The target is bacterial cyclic pyranopterin monophosphate synthase: MANEHEKKLSHLTDQGTAQMVNVGSKPDSARTAKAAGLITMAKDTLALIQEGKIKKGEVFTVARLAGINAAKNTWNLIPLAHQIPLHQISVDFEITGNEGELRIIGEASTDYKTGVEMEALTAVNIAALTIYDMCKAVDRGMIISDIHLVEKTGGTHGDFNSAIKE

The starting binder is a nanobody: EVQLVESGGGLVQPGGSLTLSCAASGFTFLLASMAWYRQAPGKKRELVAGIDSNGNTEYMDSVKGRFTISRDNAKNSVYLQMNSLRAEDTAVYYCAANTRVGSSDFGNMSYWGQGTLVTVSS

Here is the predicted structure of the unmutated complex.
């Protein structure tokens, strides 16, 4: 049994070089992760999005699909992340109590040897970037911020819930 | 700060009409789905009518044909026109908002108003 109080950086060898963590001996288990982030824009930009007046297409539909696709390709983007069979990935958008502000929510699940927090985070990041790209002709002041892990469940290290809700 | 403020409640005779209004502020109203709920004394709160951001509506069976939900995105307001009122419509009526973009799920609301009392009695 591994020594539970002994911590090391999981992406480094004993020689201090980068590595993928070896998960080959771990059993599969159910795992979920939820990530969130914000994109802020002018109120008039949100009105244009709802009215279907953004030239590049349906903003929320395109951003959702981009985030989902990015989650599936996280291993291509994050060099030390494992390839993970995603059982579920979703991207949703929520208005906040601040006008001009959208919350982006990514959720992922798997039954595998490691977690899906990077997939959820990547989905949120790329959905935000897609909104930015689609709307930049009409709003040059958009800000992507506050991207973080909200919660994860399953695995050998137990559950995590951020104190920051959504 | 999100606020939902109901108005238009009062006392009305059976067969009468009332219009409820809900003024919303502190969020992007045009993207939200809105609903009216009611709660009679001793009963659970129940969905009366909902309207999503695209204008699609849903009604509980007992109010279909008598009540109409509508929204005015320019005034950040949602309305419930109540016609042919019955004693069983007596309740506190609540305005509610679902802030998940594109949702038509009127059963999982994010924000609630304080309520306005409607009393139907002779």
């Amino acid at each position: 049994m591994a020594n539970e109080h002994e911590k090391k950086l999981s992406h480094l060898t004993d020689q201090g070089t980068a590595q993928m963590v070896n998960v080959g001996s771990k059993p599969d288990s159910a795992r979920t992760a939820k990530a969130a982030g914000l994109i802020t824009m002018a109120k008039d930009t949100l009105a244009l999005i709802q009215e279907g007046k953004i030239k590049k297409g349906e903003v929320f539909t395109v951003a959702r699909l981009a985030g989902i696709n990015a989650a599936k390709n996280t291993w291509n983007l994050i060099p030390l992340a494992h390839q993970i069979p995603l059982h579920q990935i979703s991207v949703d958008f929520e208005i906040t109590g601040n006008e001009g502000e959208l919350r982006i929510i990514g959720e992922a699940s798997t039954d595998y040897k490691t977690g899906v927090e990077m997939e959820a985070l990547t989905a949120v990041n790329i959905a935000a970037l897609t909104i930015y790209d689609m709307c930049k002709a009409v709003d040059r002041g958009m800000i992507i911020s506050d991207i973080h892990l909200v919660e994860k469940t399953g695995g050998t290290h137990g559950d995590f819930n951020s104190a920051i809700k959504e | 700060e999100v606020q939902l403020v109901e108005s238009g409640g009062g006392l009305v005779q059976p067969g009468g009409s009332l219009t409820l209004s809900c003024a919303a502020s502190g969020f992007t109203f045009l993207l939200a789905s809105m609903a009216w709920y009611r709660q009679a004394p001793g009963k659970k709160r129940e969905l009366v009518a909902g309207i999503d951001s695209n204008g699609n509506t849903e009604y509980m069976d007992s109010v279909k044909g008598r009540f109409t939900i509508s929204r005015d995105n320019a005034k950040n307001s949602v309305y419930l026109q109540m016609n042919s009122l019955r004693a069983e419509d007596t309740a506190v009526y609540y305005c509610a908002a679902n802030t998940r973009v594109g949702s038509s799920d009127f059963g999982n609301m994010s924000y609630w108003g304080q309520g306005t009392l409607v009393t139907v009695s002779s």

The site spans target helices, an exposed strand and a loop. Binder CDR1 rests against the target's helical Leu46, Ala47 and Gln50, while CDR3 forms backbone hydrogen bonds with its strand residues Phe93 and Ile95. Numbering is sequential along each chain, not by antibody convention. All structures and outcomes here are computed, and experiments might show something different.

What do p.Arg100Ala and p.Ser110Asn do to the binder? Its Arg100 forms a salt bridge with target Asp92, while Ser110 makes no lasting contact.

Result: The pair is predicted to be tolerated, without gain, so the starting design remains the current lead. Ala100 only brushes target Phe93 and Glu94, but binder Thr28 gains contacts with target Ile95 and Gly100. The salt bridge appears dispensable.

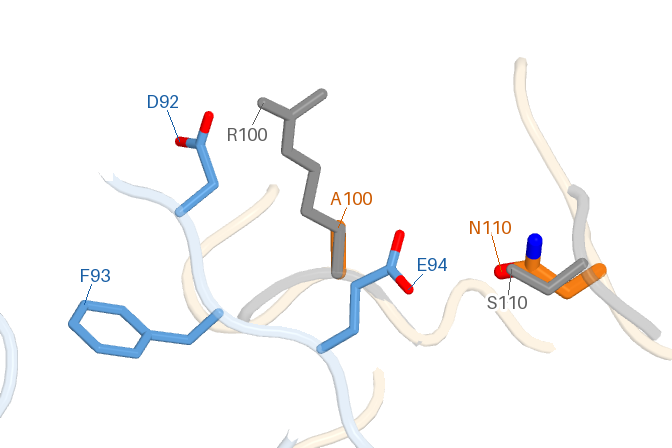
The changes p.Arg100Ala and p.Ser110Asn (old side chains gray, new orange) are shown with target Asp92, Phe93 and Glu94 (blue). Dashes in these pictures mark polar contacts in a single prediction; only those that persist from model to model count as bonds in the text.

How about p.Val101Tyr with p.Tyr111Arg? Binder Val101 sits against target Phe60, Phe93 and Glu94, and binder Tyr111 grazes target Gly97.

Result: The candidate scores far below the current lead and cannot be placed reliably on the target. Tyrosine may be too bulky for valine's niche, though either change could be responsible.

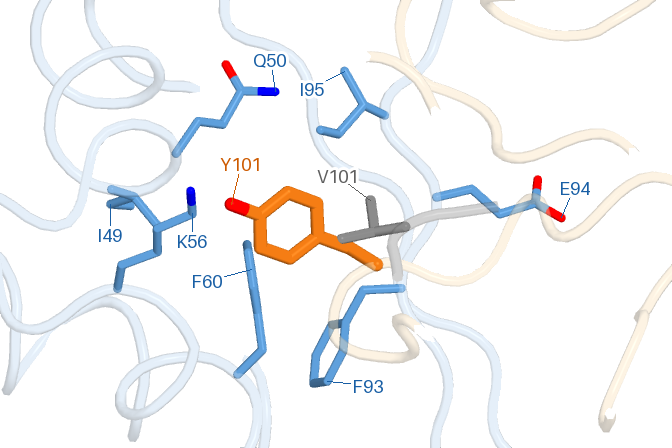
The change p.Val101Tyr is shown with target Phe60, Phe93 and Glu94.

What follows from p.Ala32Ile and p.Thr99Tyr? Binder Ala32 lightly meets target Ile95, which binder Thr99 both leans on and hydrogen-bonds through the backbone.

Result: The changes are predicted to be severely damaging, and no dependable bound arrangement emerges. Two larger side chains may keep the backbones from pairing.

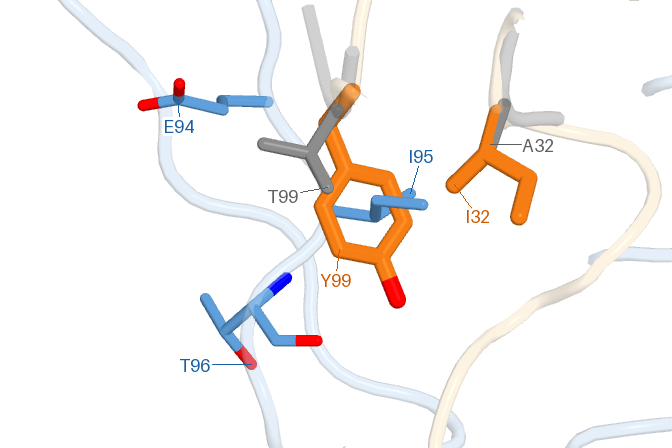
The changes p.Thr99Tyr and p.Ala32Ile are overlaid on the earlier design's pose, with target Glu94, Ile95 and Thr96.

Where do p.Phe27Lys and p.Arg100Tyr take the design? Binder Phe27 skims target Ile95, and binder Arg100 pairs with target Asp92.

Result: Predicted binding is about the same, and the current lead stays. Lys27 makes a backbone hydrogen bond to target Glu99, and Tyr100 lies across target Asp92, Glu94 and Ile105. Binder Thr28 and Leu31 lose their packing against target Leu46, so gains and losses may cancel.

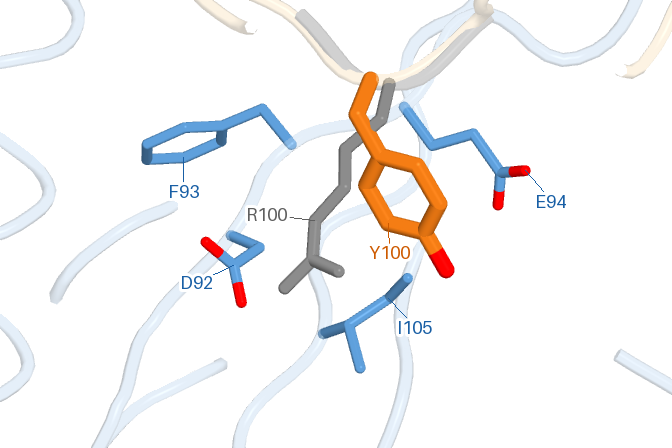
The change p.Arg100Tyr appears with target Asp92, Glu94 and Ile105.

What would you expect of p.Leu30Trp and p.Tyr111Pro? Binder Leu30 rests on target Ala47 and Gln50, while binder Tyr111 scarcely reaches target Gly97.

Result: This candidate is predicted to bind far more weakly, with an uncertain placement. Tryptophan could crowd the helix, or proline could distort the base of CDR3.

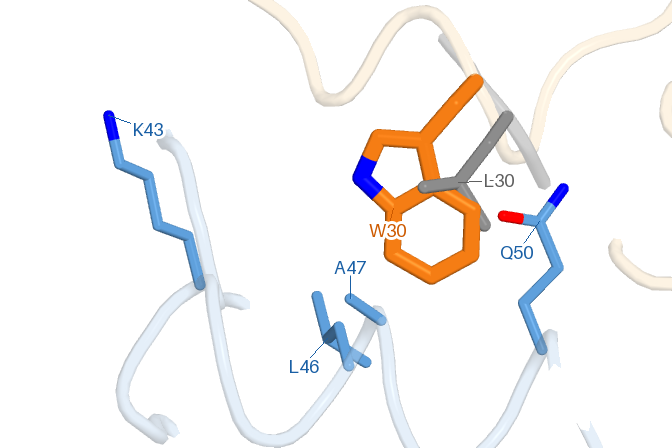
The change p.Leu30Trp appears with target Lys43, Leu46, Ala47 and Gln50.

And p.Leu30Ile with p.Ser110Thr? Binder Leu30 again starts against target Ala47 and Gln50, and Ser110 has no regular partner.

Result: The pair is predicted to strengthen binding, and both changes enter the current lead. Ile30 keeps the same helix contacts, Thr110 stays unengaged, and binder Arg100 adds a salt bridge to target Glu94. Beta-branched side chains might steady the loops, but neither change can be credited alone.

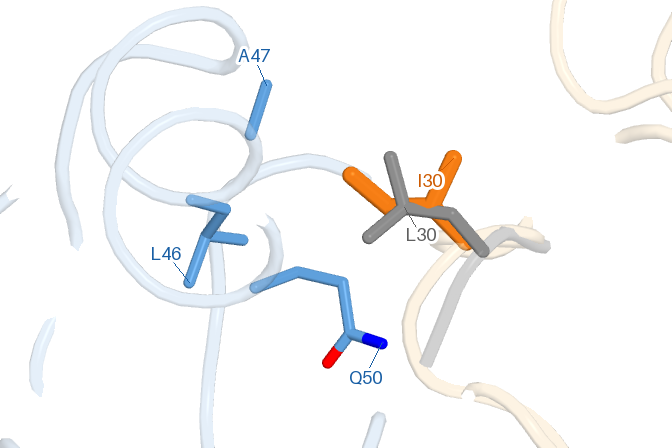
The change p.Leu30Ile is drawn with target Leu46, Ala47 and Gln50.

How do p.Arg100Lys and p.Val101Ile compare? Binder Arg100 now bridges to target Asp92 and Glu94, and binder Val101 nestles against target Phe60, Phe93 and Glu94.

Result: The candidate scores about level with the current lead and is not adopted. Lys100 touches target Asp92 but forms neither salt bridge, while Ile101 additionally reaches target Ile95. The extra packing may compensate, or the bridges may contribute little.

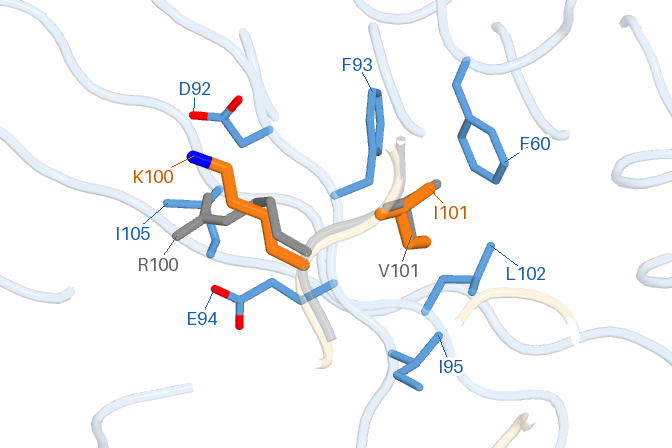
The changes p.Val101Ile and p.Arg100Lys are drawn with target Phe60, Asp92, Phe93, Glu94 and Ile95.

What happens with p.Thr28Glu and p.Leu31Ile? Binder Thr28 touches target Leu46 and hydrogen-bonds to the target's Gly100 backbone. Binder Leu31 lies among target Leu46, Gln50, Phe60 and Ile95.

Result: These changes are predicted to diminish binding sharply, leaving no trustworthy model of the complex. Leu31 spans helices and strand, so its shape may matter, although the long glutamate could also fit poorly.

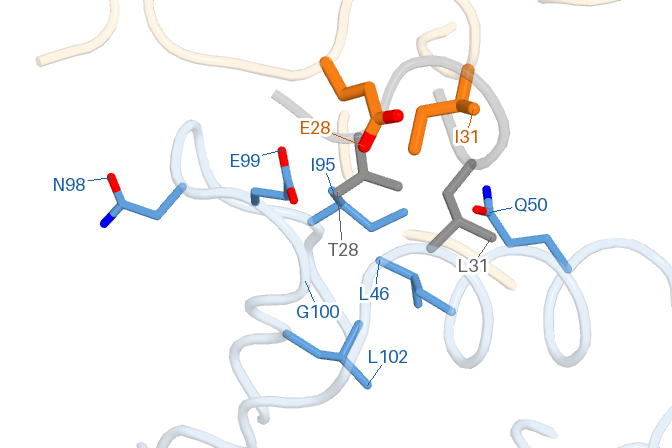
The changes p.Leu31Ile and p.Thr28Glu are shown with target Leu46, Gln50, Ile95 and Gly100.

What comes of p.Ile30Gln and p.Arg100Phe? Binder Ile30 covers target Ala47 and Gln50, and binder Arg100 pairs with target Asp92 and Glu94.

Result: The candidate scores below the current lead. Gln30 makes a backbone hydrogen bond to target Gln50 but leaves Ala47. Phe100 settles on target Glu94 and Ile105, while binder Val101 loses its packing against Glu94. Poorer packing in either loop could explain the decline.

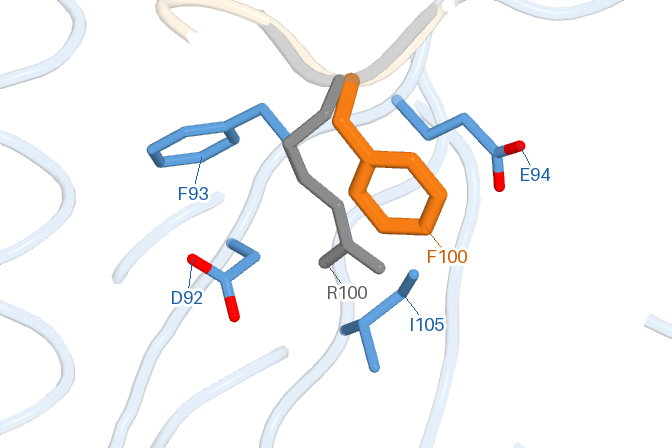
The change p.Arg100Phe is shown with target Asp92, Glu94 and Ile105.

How does the binder respond to p.Thr28Asp and p.Arg100Leu? Its Thr28 meets target Leu46 and the Gly100 backbone, and its Arg100 holds the salt bridges to target Asp92 and Glu94.

Result: It is predicted to bind much more tightly and becomes the current lead. Asp28 keeps both contacts and adds one with target Glu99, while Leu100 simply rests on target Asp92. A short polar side chain may suit the target loop, but charge does not readily explain the gain, and neither change is tested alone.

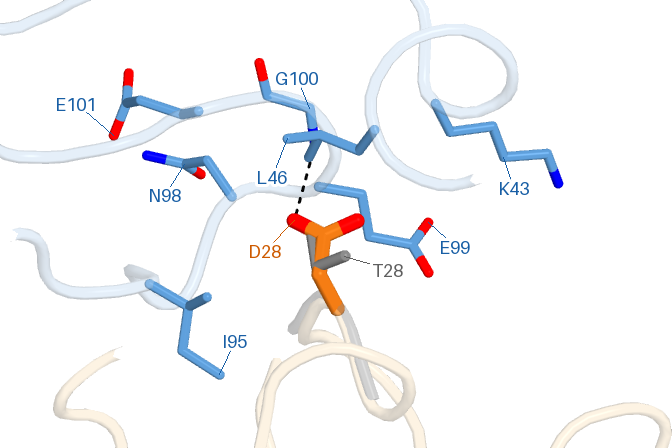
The change p.Thr28Asp appears with target Lys43, Leu46, Glu99 and Gly100.

What about p.Asn54Leu and p.Gly102Thr? Binder Asn54, in CDR2, hydrogen-bonds to target Gln50, while binder Gly102 has no persistent contact.

Result: The pair is predicted to weaken binding greatly. Leu54 only grazes target Gln50, and Thr102 meets target Phe60. Leucine's side chain cannot hydrogen-bond, and replacing glycine may strain CDR3.

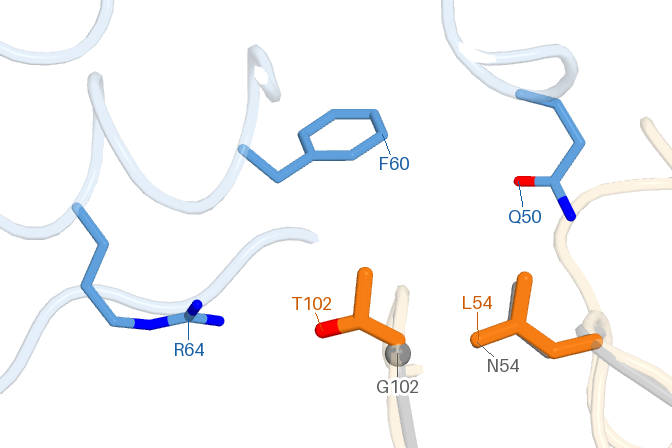
The changes p.Asn54Leu and p.Gly102Thr appear with target Gln50, Phe60 and Arg64.

What if p.Asn54Leu comes with p.Val101Ile? Binder Asn54 bonds to target Gln50, and binder Val101 contacts target Phe60, Phe93 and Glu94.

Result: This combination is predicted to be damaging. The hydrogen bond from position 54 disappears again. Ile101 adds target Ile95, but binder Leu31 loses target Phe60, suggesting that the extra methyl group disturbs nearby packing.

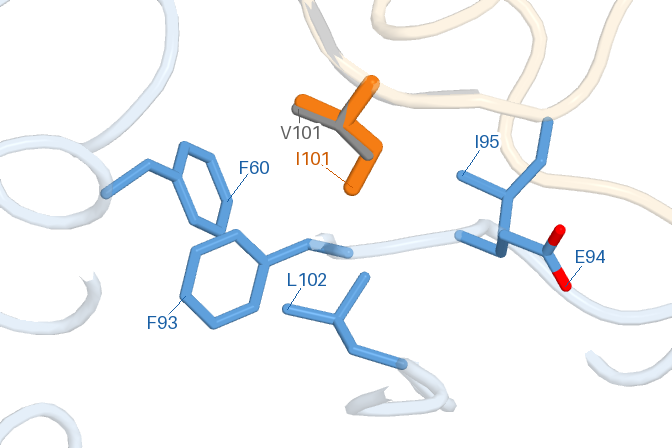
The change p.Val101Ile is drawn with target Phe60, Phe93, Glu94 and Ile95.

How does p.Val101Ile fare beside p.Gly102Thr? Binder Val101 lies between target Phe60 and the strand, while binder Gly102 has no steady partner.

Result: The candidate is predicted to bind more weakly. Thr102 hydrogen-bonds to target Asp92 and Ile101 reaches target Ile95, yet binder Leu31 again parts from target Phe60. The added contacts apparently do not repay the disturbance.

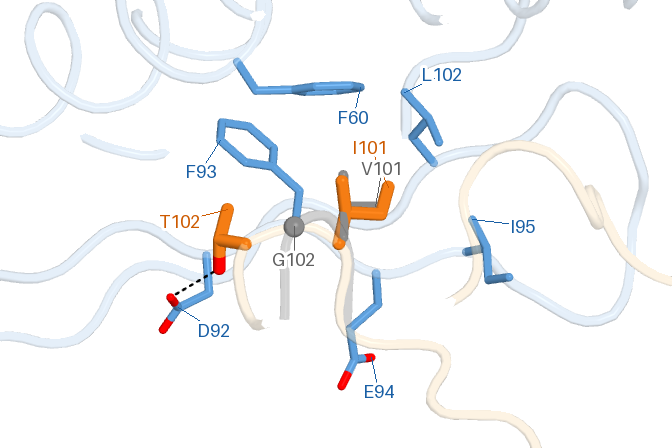
The changes p.Val101Ile and p.Gly102Thr are drawn with target Phe60, Asp92, Phe93 and Ile95.

What is the effect of p.Phe29Ala with p.Val101Ile? Binder Phe29 makes no sustained target contact, whereas Val101 meets target Phe60, Phe93 and Glu94.

Result: The candidate scores far below the current lead, and its position on the target is unresolved. Phenylalanine here commonly anchors CDR1 in the nanobody core, so removing it may unsettle the loop.

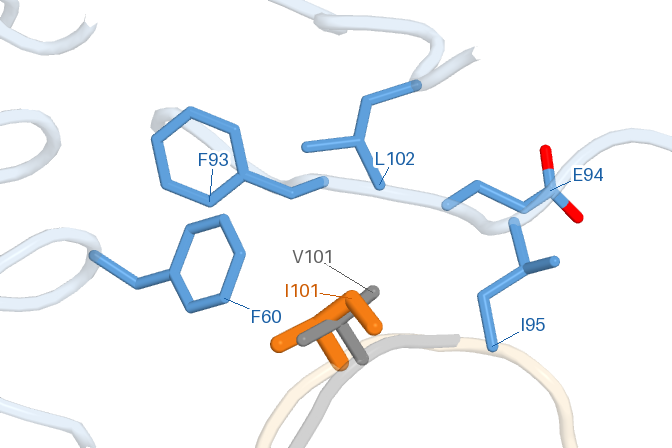
The change p.Val101Ile is shown with target Phe60, Phe93, Ile95 and Leu102.

What do you make of p.Val101Ile with p.Ser103Gly? Binder Val101 sits against target Phe60 and the strand, and binder Ser103 has no consistent contact.

Result: The changes are predicted to diminish binding greatly. Ile101 again gains target Ile95, and Gly103 stays unengaged. Binder Phe27 and Leu31 lose their packing against target Ile95 and Phe60, respectively. A more flexible CDR3 may compound a poorer fit.

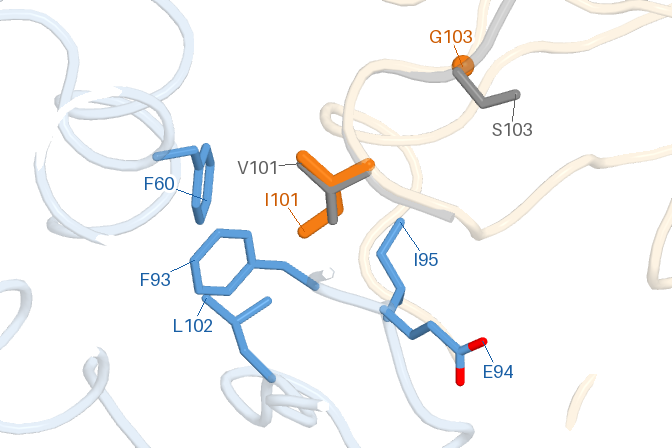
The changes p.Val101Ile and p.Ser103Gly are shown with target Phe60, Phe93, Glu94 and Ile95.

The best design overall carries p.Thr28Asp, p.Leu30Ile, p.Arg100Leu and p.Ser110Thr. It scores far above the start, and its interface is predicted with moderate confidence.

Its sequence is: EVQLVESGGGLVQPGGSLTLSCAASGFDFILASMAWYRQAPGKKRELVAGIDSNGNTEYMDSVKGRFTISRDNAKNSVYLQMNSLRAEDTAVYYCAANTLVGSSDFGNMTYWGQGTLVTVSS

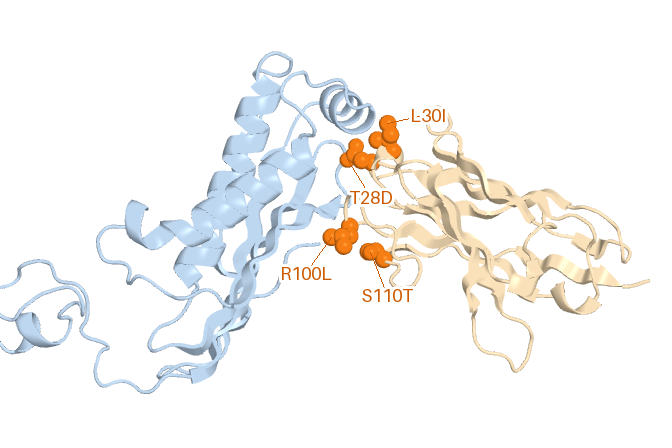
The whole final complex shows the target in pale blue, the binder in pale orange and side chains differing from the start as orange spheres.

What, then, does this target want? The predictions favor a CDR3 whose Thr99 and Val101 pair backbones with target Ile95 and Phe93, using compact side chains. In CDR1 they favor aliphatic Ile30 and Leu31 against the helices, Phe27 on target Ile95, and short, polar Asp28 at the target's Gly100 backbone. Polar Ser53 and Asn54 in CDR2 supply hydrogen bonds to target Gln50. Binder position 100 appears not to need a positive charge despite the target's nearby acids, and the best design has leucine there.

The predictions argue against large aromatics at binder positions 30, 99 and 101, a hydrophobic residue at 54, and disturbing possible loop supports such as Phe29 and Gly102. Even isoleucine at 101 never accompanies an improvement. Because every candidate carries two changes, these preferences remain inferences from pairs.